Q: A methionine stands on a helix of the target, in a site that also holds a leucine, small alanines and several glutamates. The protein is YbeD, a proposed lipoate regulatory protein from a Candidatus Manganitrophaceae bacterium, and this sequence may be just one domain of it: MNLDDTDQRVLFTYPCEWTYKVIGYQESAIRQAISELVTEKSFEVSFSNKSSTKKYVSLSLDLVLENEEEREAIYMALKQHPAIKMVL

The starting binder is a nanobody, numbered sequentially along its chain rather than by an antibody scheme: QVQLVESGGGLVQAGGSLRLSCAASGFTSPIYYMAWYRQAPGKEREWVAAIDPKTGDTKYADSVKGRFTISRDNAKNTVYLQMNSLKPEDTAVYYCYVYSGRSYWGQGTQVTVSA

A model of the two together, with the target as the first chain:
């Protein structure tokens, strides 16, 4: 039944902790990009992974999102930055 | 002071057209994302269209694809929503949204489409 999910609209889990996986070639450039894009809330960035056979590095960006609109906006802002090749 | 000023709303018959404008001013940080949202009475706010201000890439909700066009004027930091083939279901308050380090919302402009 989807009725229980519909009744939980207030529980779309905002504000909520969210993690973006941010992938690019240079960790320092990714960290700089995140600092430029997220200026009025706290966040944590940590190293996640580096491909052993490829040139990509993955970072985790952790922050609290206030609503779905903010989640979409930050996703799109990250995705458009030249230092960032993929956002998950 | 950051300002988002919507205009162009009004009453129009089904099948008609309207063009909404949102003039963005007072931003000290780059604008990373510009979008239109709408909210009909008794419904949740929904995303309508977005534009990447750097690349010009656009995206649309399925309900408006082929009828609505989002665009911007780089020189004026203004985003537009051209709404064609309007339907009564498009009746809503339309909100301009900008992300520049944080979320900014306009006050909204009413669009009413009569049958």
């Amino acid at each position: 039944m989807n009725l229980d999910d519909t009744d939980q609209r207030v529980l779309f889990t905002y504000p909520c902790e969210w993690t973006y996986k941010v992938i690019g070639y240079q960790e320092s450039a990714i960290r700089q990009a995140i600092s430029e894009l997220v200026t009025e809330k706290s966040f944590e960035v940590s190293f996640s992974n580096k491909s052993s056979t490829k040139k990509y590095v993955s970072l985790s960006l952790d922050l609290v999102l206030e609503n779905e609109e903010e989640r979409e906006a930050i996703y799109m802002a990250l995705k458009q930055h030249p230092a960032i090749k993929m956002v998950l | 002071q950051v300002q988002l000023v919507e205009s162009g709303g009004g009453l129009v018959q089904a099948g008609g057209s309207l063009r909404l404008s949102c003039a963005a001013s007072g931003f000290t940080s780059p604008i990373y994302y510009m979008a239109w949202y709408r909210q009909a009475p008794g419904k949740e706010r929904e995303w309508v269209a977005a534009i990447d201000p750097k690349t010009g890439d656009t995206k649309y909700a399925d309900s408006v694809k082929g009828r609505f066009t989002i665009s911007r004027d780089n020189a004026k930091n203004t985003v537009y929503l051209q709404m064609n083939s309007l339907k009564p279901e498009d009746t809503a308050v339309y909100y301009c949204y900008v992300y520049s380090g944080r979320s900014y919302w306009g006050q909204g402009t009413q669009v009413t489409v009569s049958a």

How do the two meet?

A: The binder's Tyr33 rests on that methionine, Met76, and on the target's Ala73. Its Tyr32, Tyr97 and Tyr99 cover a patch formed by the target's Leu37, Ala73, Ile74 and Ala77, while its framework residues Tyr37, Arg45 and Trp105 gather around the target's Glu69. All structures and changes in binding here are computed, and none is measured.

Q: What happens with the binder's Asp52 to Phe in CDR2, together with Gly101 to Phe in CDR3?

A: Predicted affinity decreases. In the starting design, Asp52 lies against the target's Gln80, and Gly101 grazes its Leu37, Thr39 and Glu40. The new design has no reliable placement on the target. Either ring might crowd the interface, but the two effects cannot be separated.

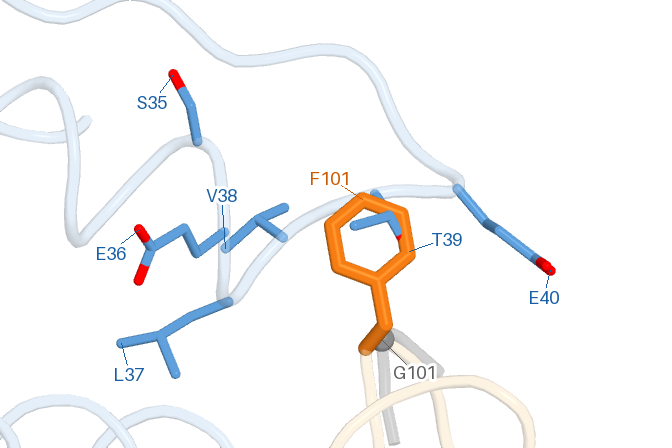
Gly101 to Phe, overlaid on the earlier pose near the target's Leu37, Thr39 and Glu40, with the old residue gray, the new one orange and the target blue. Each close-up shows one of several predicted models, with close polar atoms joined by dashes; the discussion ignores those that don't recur across predictions.

Q: What about Asp52 to Ser with Tyr99 to Asp, in CDR3?

A: This pair is predicted to destabilize the complex severely. Tyr99 hydrogen-bonds to the backbone of the target's Leu37 and covers Ala73 and Ile74. No dependable pose emerges, but a short, charged aspartate seems ill suited to that nonpolar patch. Ser52 may contribute too.

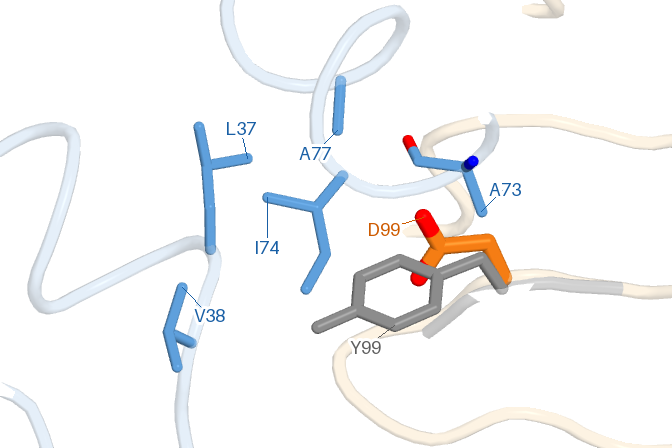
Tyr99 to Asp, overlaid on the earlier pose beside the target's Leu37, Ala73 and Ile74.

Q: And Lys59 to Arg, in CDR2?

A: Predicted affinity is essentially unchanged, so the starting design remains the running best. The lysine has no consistent contact here. Arginine reaches the target's Met76 but also brings its positive charge near the target's Lys79, and the packing and repulsion may cancel.

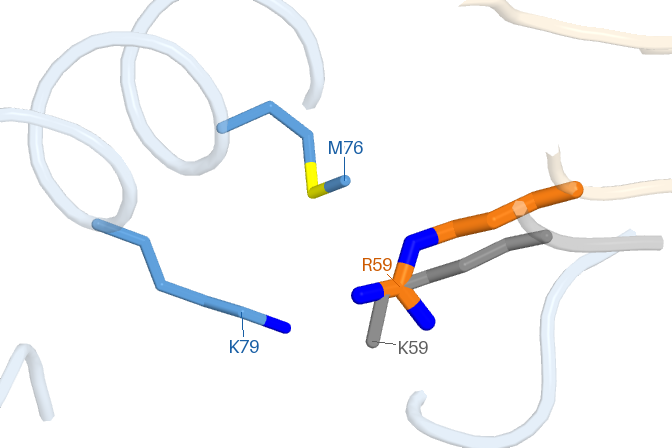
Lys59 to Arg, with the target's Met76 and Lys79.

Q: How does Tyr32 to Thr, in CDR1, fare?

A: It is expected to be a weaker binder. Tyr32 lies across the target's Leu37 and Ala77, and its backbone hydrogen-bonds to Gln80. The threonine design's position is uncertain, though so short a side chain probably cannot cover the same surface.

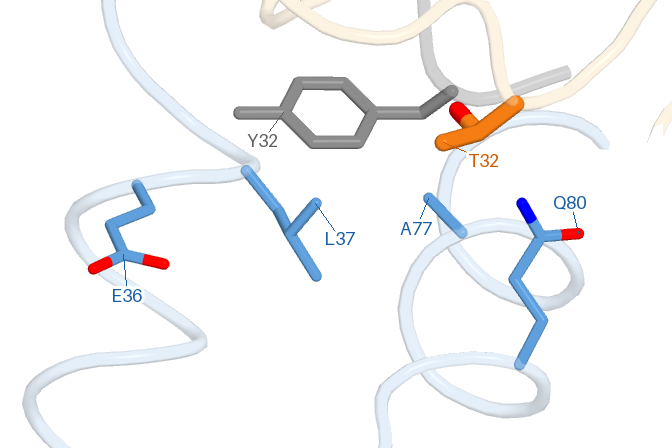
Tyr32 to Thr, with the target's Leu37, Ala77 and Gln80.

Q: What does Gly101 to Arg do?

A: It is predicted to diminish binding. The target's Glu40 is near the glycine and might seem a natural partner for arginine, yet the model finds no convincing arrangement. Perhaps there is little room for a side chain, or the loop needs glycine's flexibility.

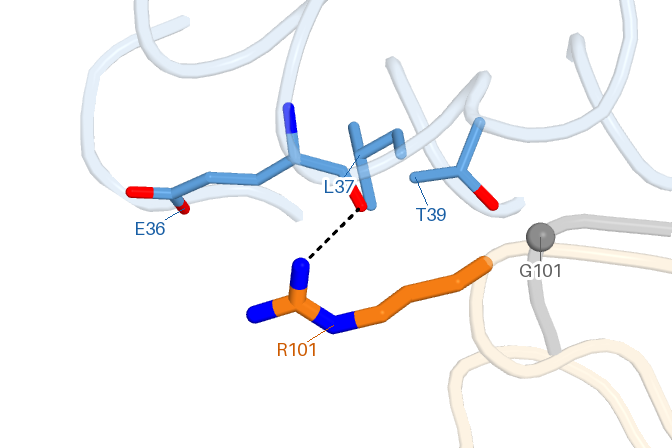
Gly101 to Arg, with the target's Glu36, Leu37 and Thr39.

Q: Suppose Asp52 to Asn is paired with Ser103 to Glu, in CDR3.

A: The combination is computed to be unfavorable. Asp52 touches the target's Gln80 and Ser103 only brushes its Glu70, while the new contacts cannot be read with confidence. Charge repulsion at position 103 is plausible, although this pair alone cannot establish it.

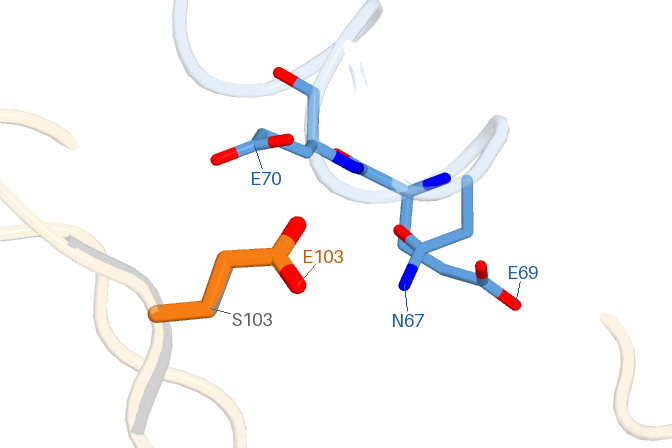
Ser103 to Glu, overlaid on the earlier pose near the target's Asn67, Glu69 and Glu70.

Q: What about Asp52 to Phe with Arg102 to Ser, in CDR3?

A: Predicted affinity decreases, and the pose is unresolved. Serine cannot keep the salt bridge that Arg102 makes with the target's Glu40, and phenylalanine puts a large, rigid ring where aspartate meets Gln80. Either could be responsible.

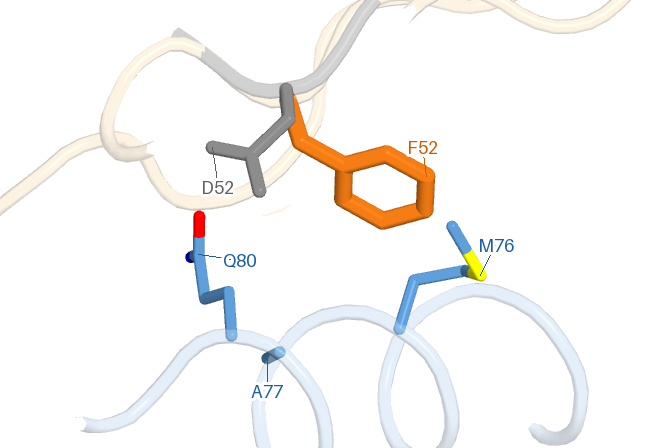
Asp52 to Phe, overlaid on the earlier pose beside the target's Met76, Ala77 and Gln80.

Q: And Ser103 to Glu by itself?

A: This design is expected to be a much weaker binder. It has no trustworthy pose, but the likely problem is a negative charge placed beside the target's Glu69 and Glu70, where serine is small and neutral. Why the predicted loss is milder alongside Asn52 is unclear.

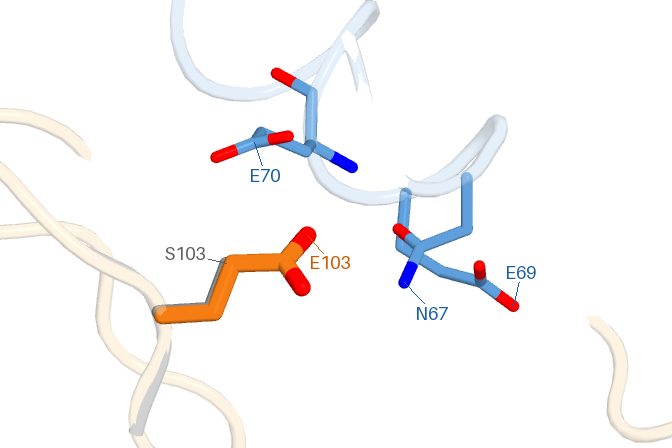
Ser103 to Glu as a single replacement, overlaid on the earlier pose near the target's Asn67, Glu69 and Glu70.

Q: What comes of Asp52 to Ile with Arg102 to Ser?

A: Predicted affinity increases, and this becomes the running best. Ile52 keeps the contact with the target's Gln80 and adds Met76, a natural partner for a hydrophobic side chain. Ser102 still touches the target's Glu40, without the salt bridge.

This design differs from the one pairing Phe52 with Ser102 only at position 52, so isoleucine appears to fit better than the ring. Whether Ser102 helps or is merely tolerated remains unknown.

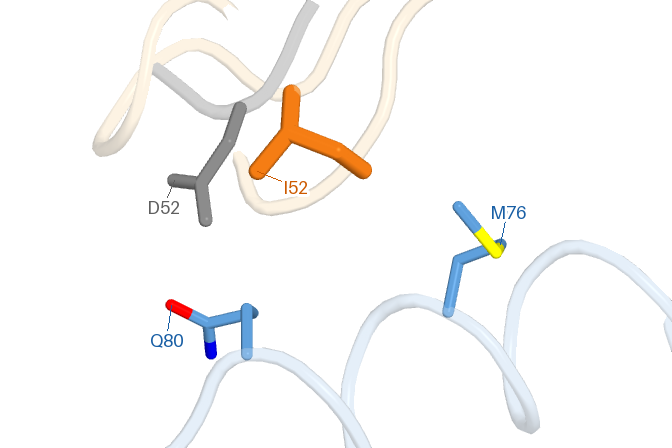
Asp52 to Ile, with the target's Met76 and Gln80.

Q: With Ile52 and Ser102 carried forward, what does Ser103 to Ile do?

A: It is predicted to destabilize the complex. Isoleucine presses against the target's Glu70, which serine hardly reaches, and the binder's Tyr97 gains a hydrogen bond to the backbone of Glu69. However, the binder's Gly101 loses a backbone hydrogen bond with the target's Thr39. A branched, nonpolar side chain may shift the loop while offering its polar neighbors no bonding partner.

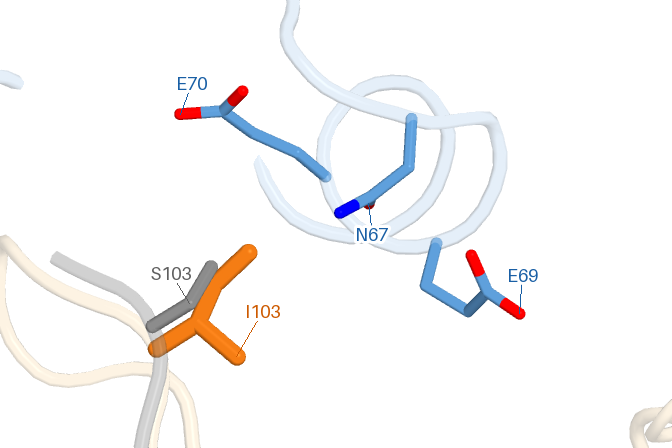
Ser103 to Ile, with the target's Asn67, Glu69 and Glu70.

Q: And Ser103 to Gln?

A: That replacement is predicted to boost binding, and it joins the running best. Going beyond serine's light touch, glutamine lies against the target's Glu70 and hydrogen-bonds to its backbone and to Asn67. Its neutral amide seems to supply the hydrogen bonds isoleucine cannot, without glutamate's charge.

Elsewhere, the binder's Glu44 regains a salt bridge with the target's Arg9 that the starting design also has. Tyr97 again bonds to the backbone of Glu69, but it does so with Ile103 too, so that cannot be the whole explanation.

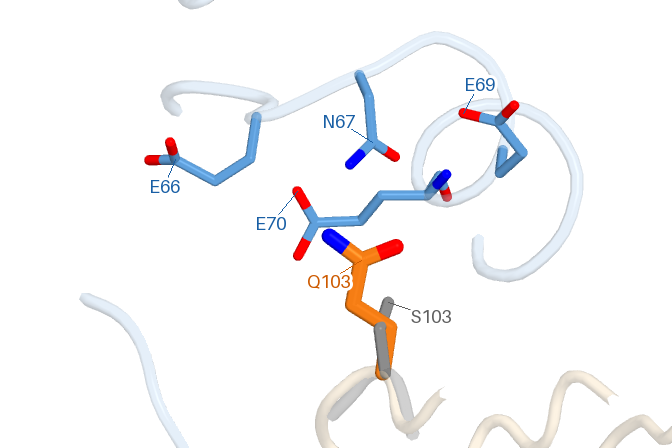
Ser103 to Gln, with the target's Glu66, Asn67, Glu69 and Glu70.

Q: The running best now has Ile52, Ser102 and Gln103. What about Ile52 to Asn?

A: It is computed to be unfavorable. Asparagine hydrogen-bonds to the target's Gln80 but gives up Met76, and the binder's Tyr99 loses a contact with the target's Ala77. At position 52, nonpolar packing on the methionine appears to be worth more than the added hydrogen bond.

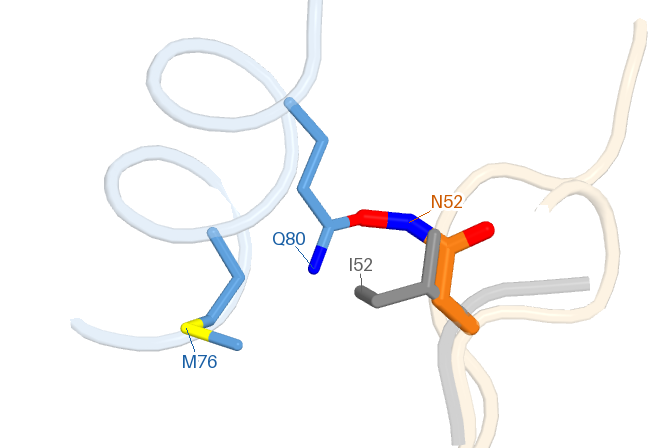
Ile52 to Asn, with the target's Met76 and Gln80.

Q: How do Lys59 to Ser and Gln103 to His fare together?

A: Predicted affinity decreases sharply. In the running best Lys59 rests on the target's Met76, whereas serine makes no lasting contact. Histidine stays against the target's Glu70 but lacks glutamine's hydrogen bonds. The binder's Glu44 also loses its salt bridge, and Tyr97 its bond to the backbone of the target's Glu69. With losses at both positions, neither replacement can take all the blame.

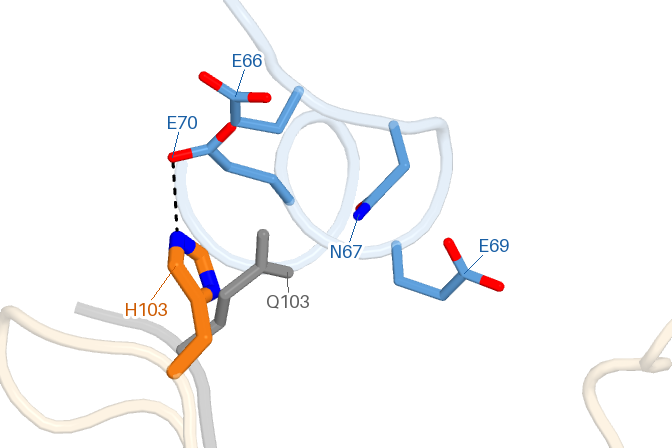
Gln103 to His, with the target's Glu66, Asn67, Glu69 and Glu70.

Q: What about Tyr97 to Asn, in CDR3, with Gly101 to Ile?

A: A much weaker binder is expected. Besides its hydrogen bond, Tyr97 lies on the target's Glu69 and Ala73, while Gly101 bonds through its backbone to the target's Thr39. No reliable complex is found. Losing the ring and crowding the loop are both plausible causes.

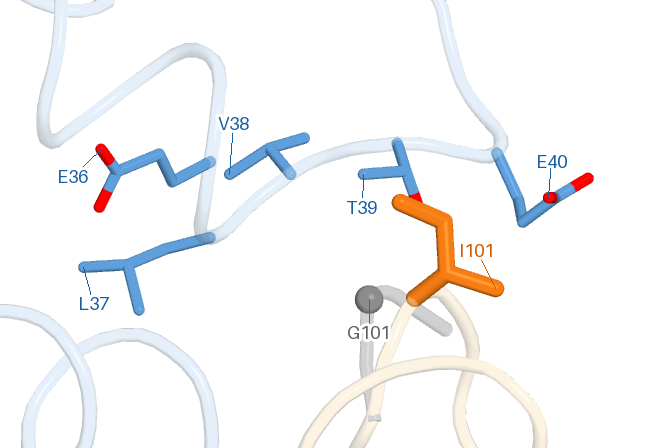
Gly101 to Ile, overlaid on the earlier pose along the target's Glu36 to Glu40.

Q: And Gly101 to Pro alone?

A: It is predicted to diminish binding greatly. Glycine's backbone pairs with the target's Thr39, whereas proline has no amide hydrogen to donate and restricts the loop's shape. The pose is too uncertain to confirm this, but since arginine also lowers predicted affinity, the position probably needs glycine's small size or flexibility.

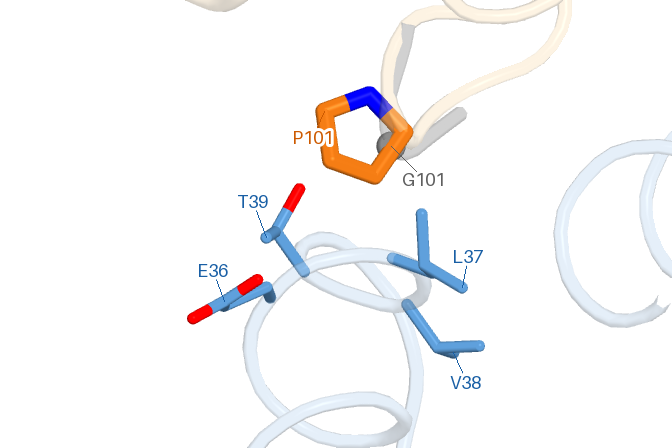
Gly101 to Pro, overlaid on the earlier pose along the target's Glu36 to Thr39.

Q: What does Tyr99 to Arg do?

A: It is computed to be strongly unfavorable. In the running best, the tyrosine covers the target's Ala73, Ile74 and Ala77 and bonds to the backbone of Leu37. The arginine design has no well-defined pose. Together with the design containing Asp99, it suggests that this patch suits an aromatic ring better than either charge.

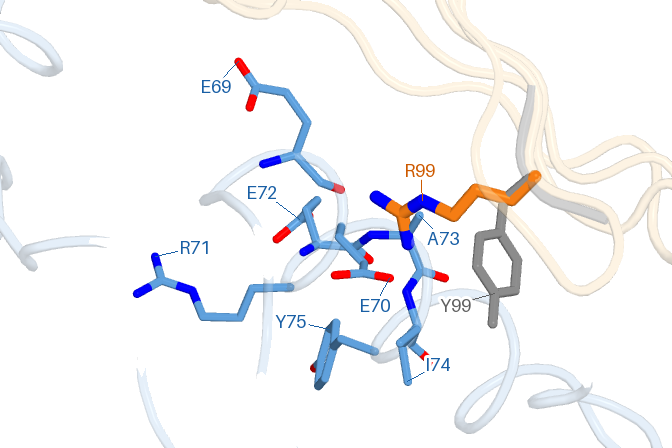
Tyr99 to Arg, overlaid on the earlier pose along the target's Glu69 to Tyr75.

Q: And Asp57 to Tyr, in CDR2?

A: This design is expected to be a stronger binder, and it becomes the running best. Aspartate has no steady partner, while tyrosine reaches the target's Met76 and Gln80 alongside the binder's Ile52. Covering more of the methionine probably explains the gain.

Other contacts shift. The binder's Tyr32 picks up the target's Glu36, Tyr32 and Tyr99 both leave Ala77, and the salt bridge from Glu44 to the target's Arg9 disappears.

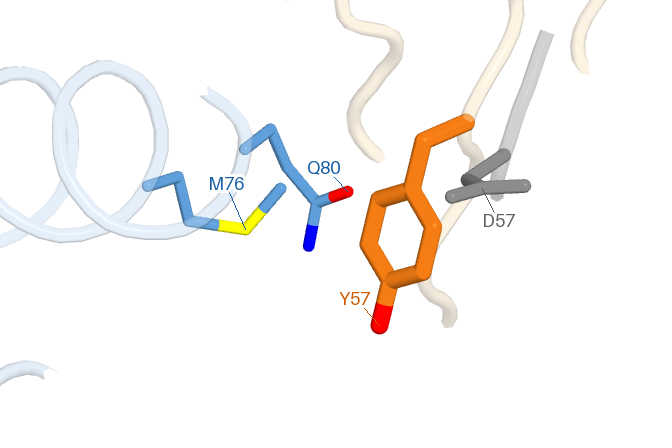
Asp57 to Tyr, with the target's Met76 and Gln80.

Q: Which design is best overall?

A: The one carrying Asp52 to Ile, Asp57 to Tyr, Arg102 to Ser and Ser103 to Gln. Its predicted affinity is far above that of the starting design, and its interface is modelled with confidence.

Its sequence is: QVQLVESGGGLVQAGGSLRLSCAASGFTSPIYYMAWYRQAPGKEREWVAAIIPKTGYTKYADSVKGRFTISRDNAKNTVYLQMNSLKPEDTAVYYCYVYSGSQYWGQGTQVTVSA

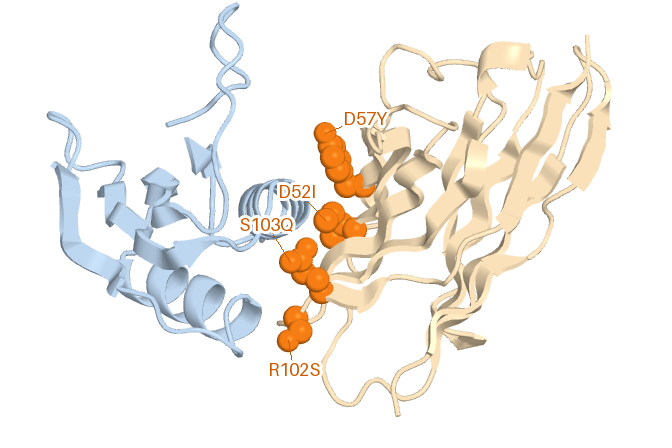
The whole final complex, with the target pale blue, the binder pale orange and the side chains that differ from the start as orange spheres.

Q: What does this target want from a binder?

A: The predictions favor hydrophobic and aromatic cover over the target's Met76 and Gln80. The binder's Ile52 and Tyr57 touch both, with Tyr33 and Lys59 also on the methionine. They favor keeping the binder's Tyr32 and Tyr99 around the target's Leu37, with Tyr99 extending over Ala73 and Ile74. The binder's Tyr37, Tyr97 and Trp105 surround the target's Glu69, although none of these is tested alone.

Beside the target's Asn67 and Glu70, the favored side chain is a neutral one long enough to make hydrogen bonds, as Gln103 does, and position 101 is best left as glycine. The salt bridges from the binder's positions 44 and 102 appear dispensable. The predictions argue against glutamate or isoleucine at 103, phenylalanine or asparagine at 52, a charge at 99, and a short side chain in place of Tyr32.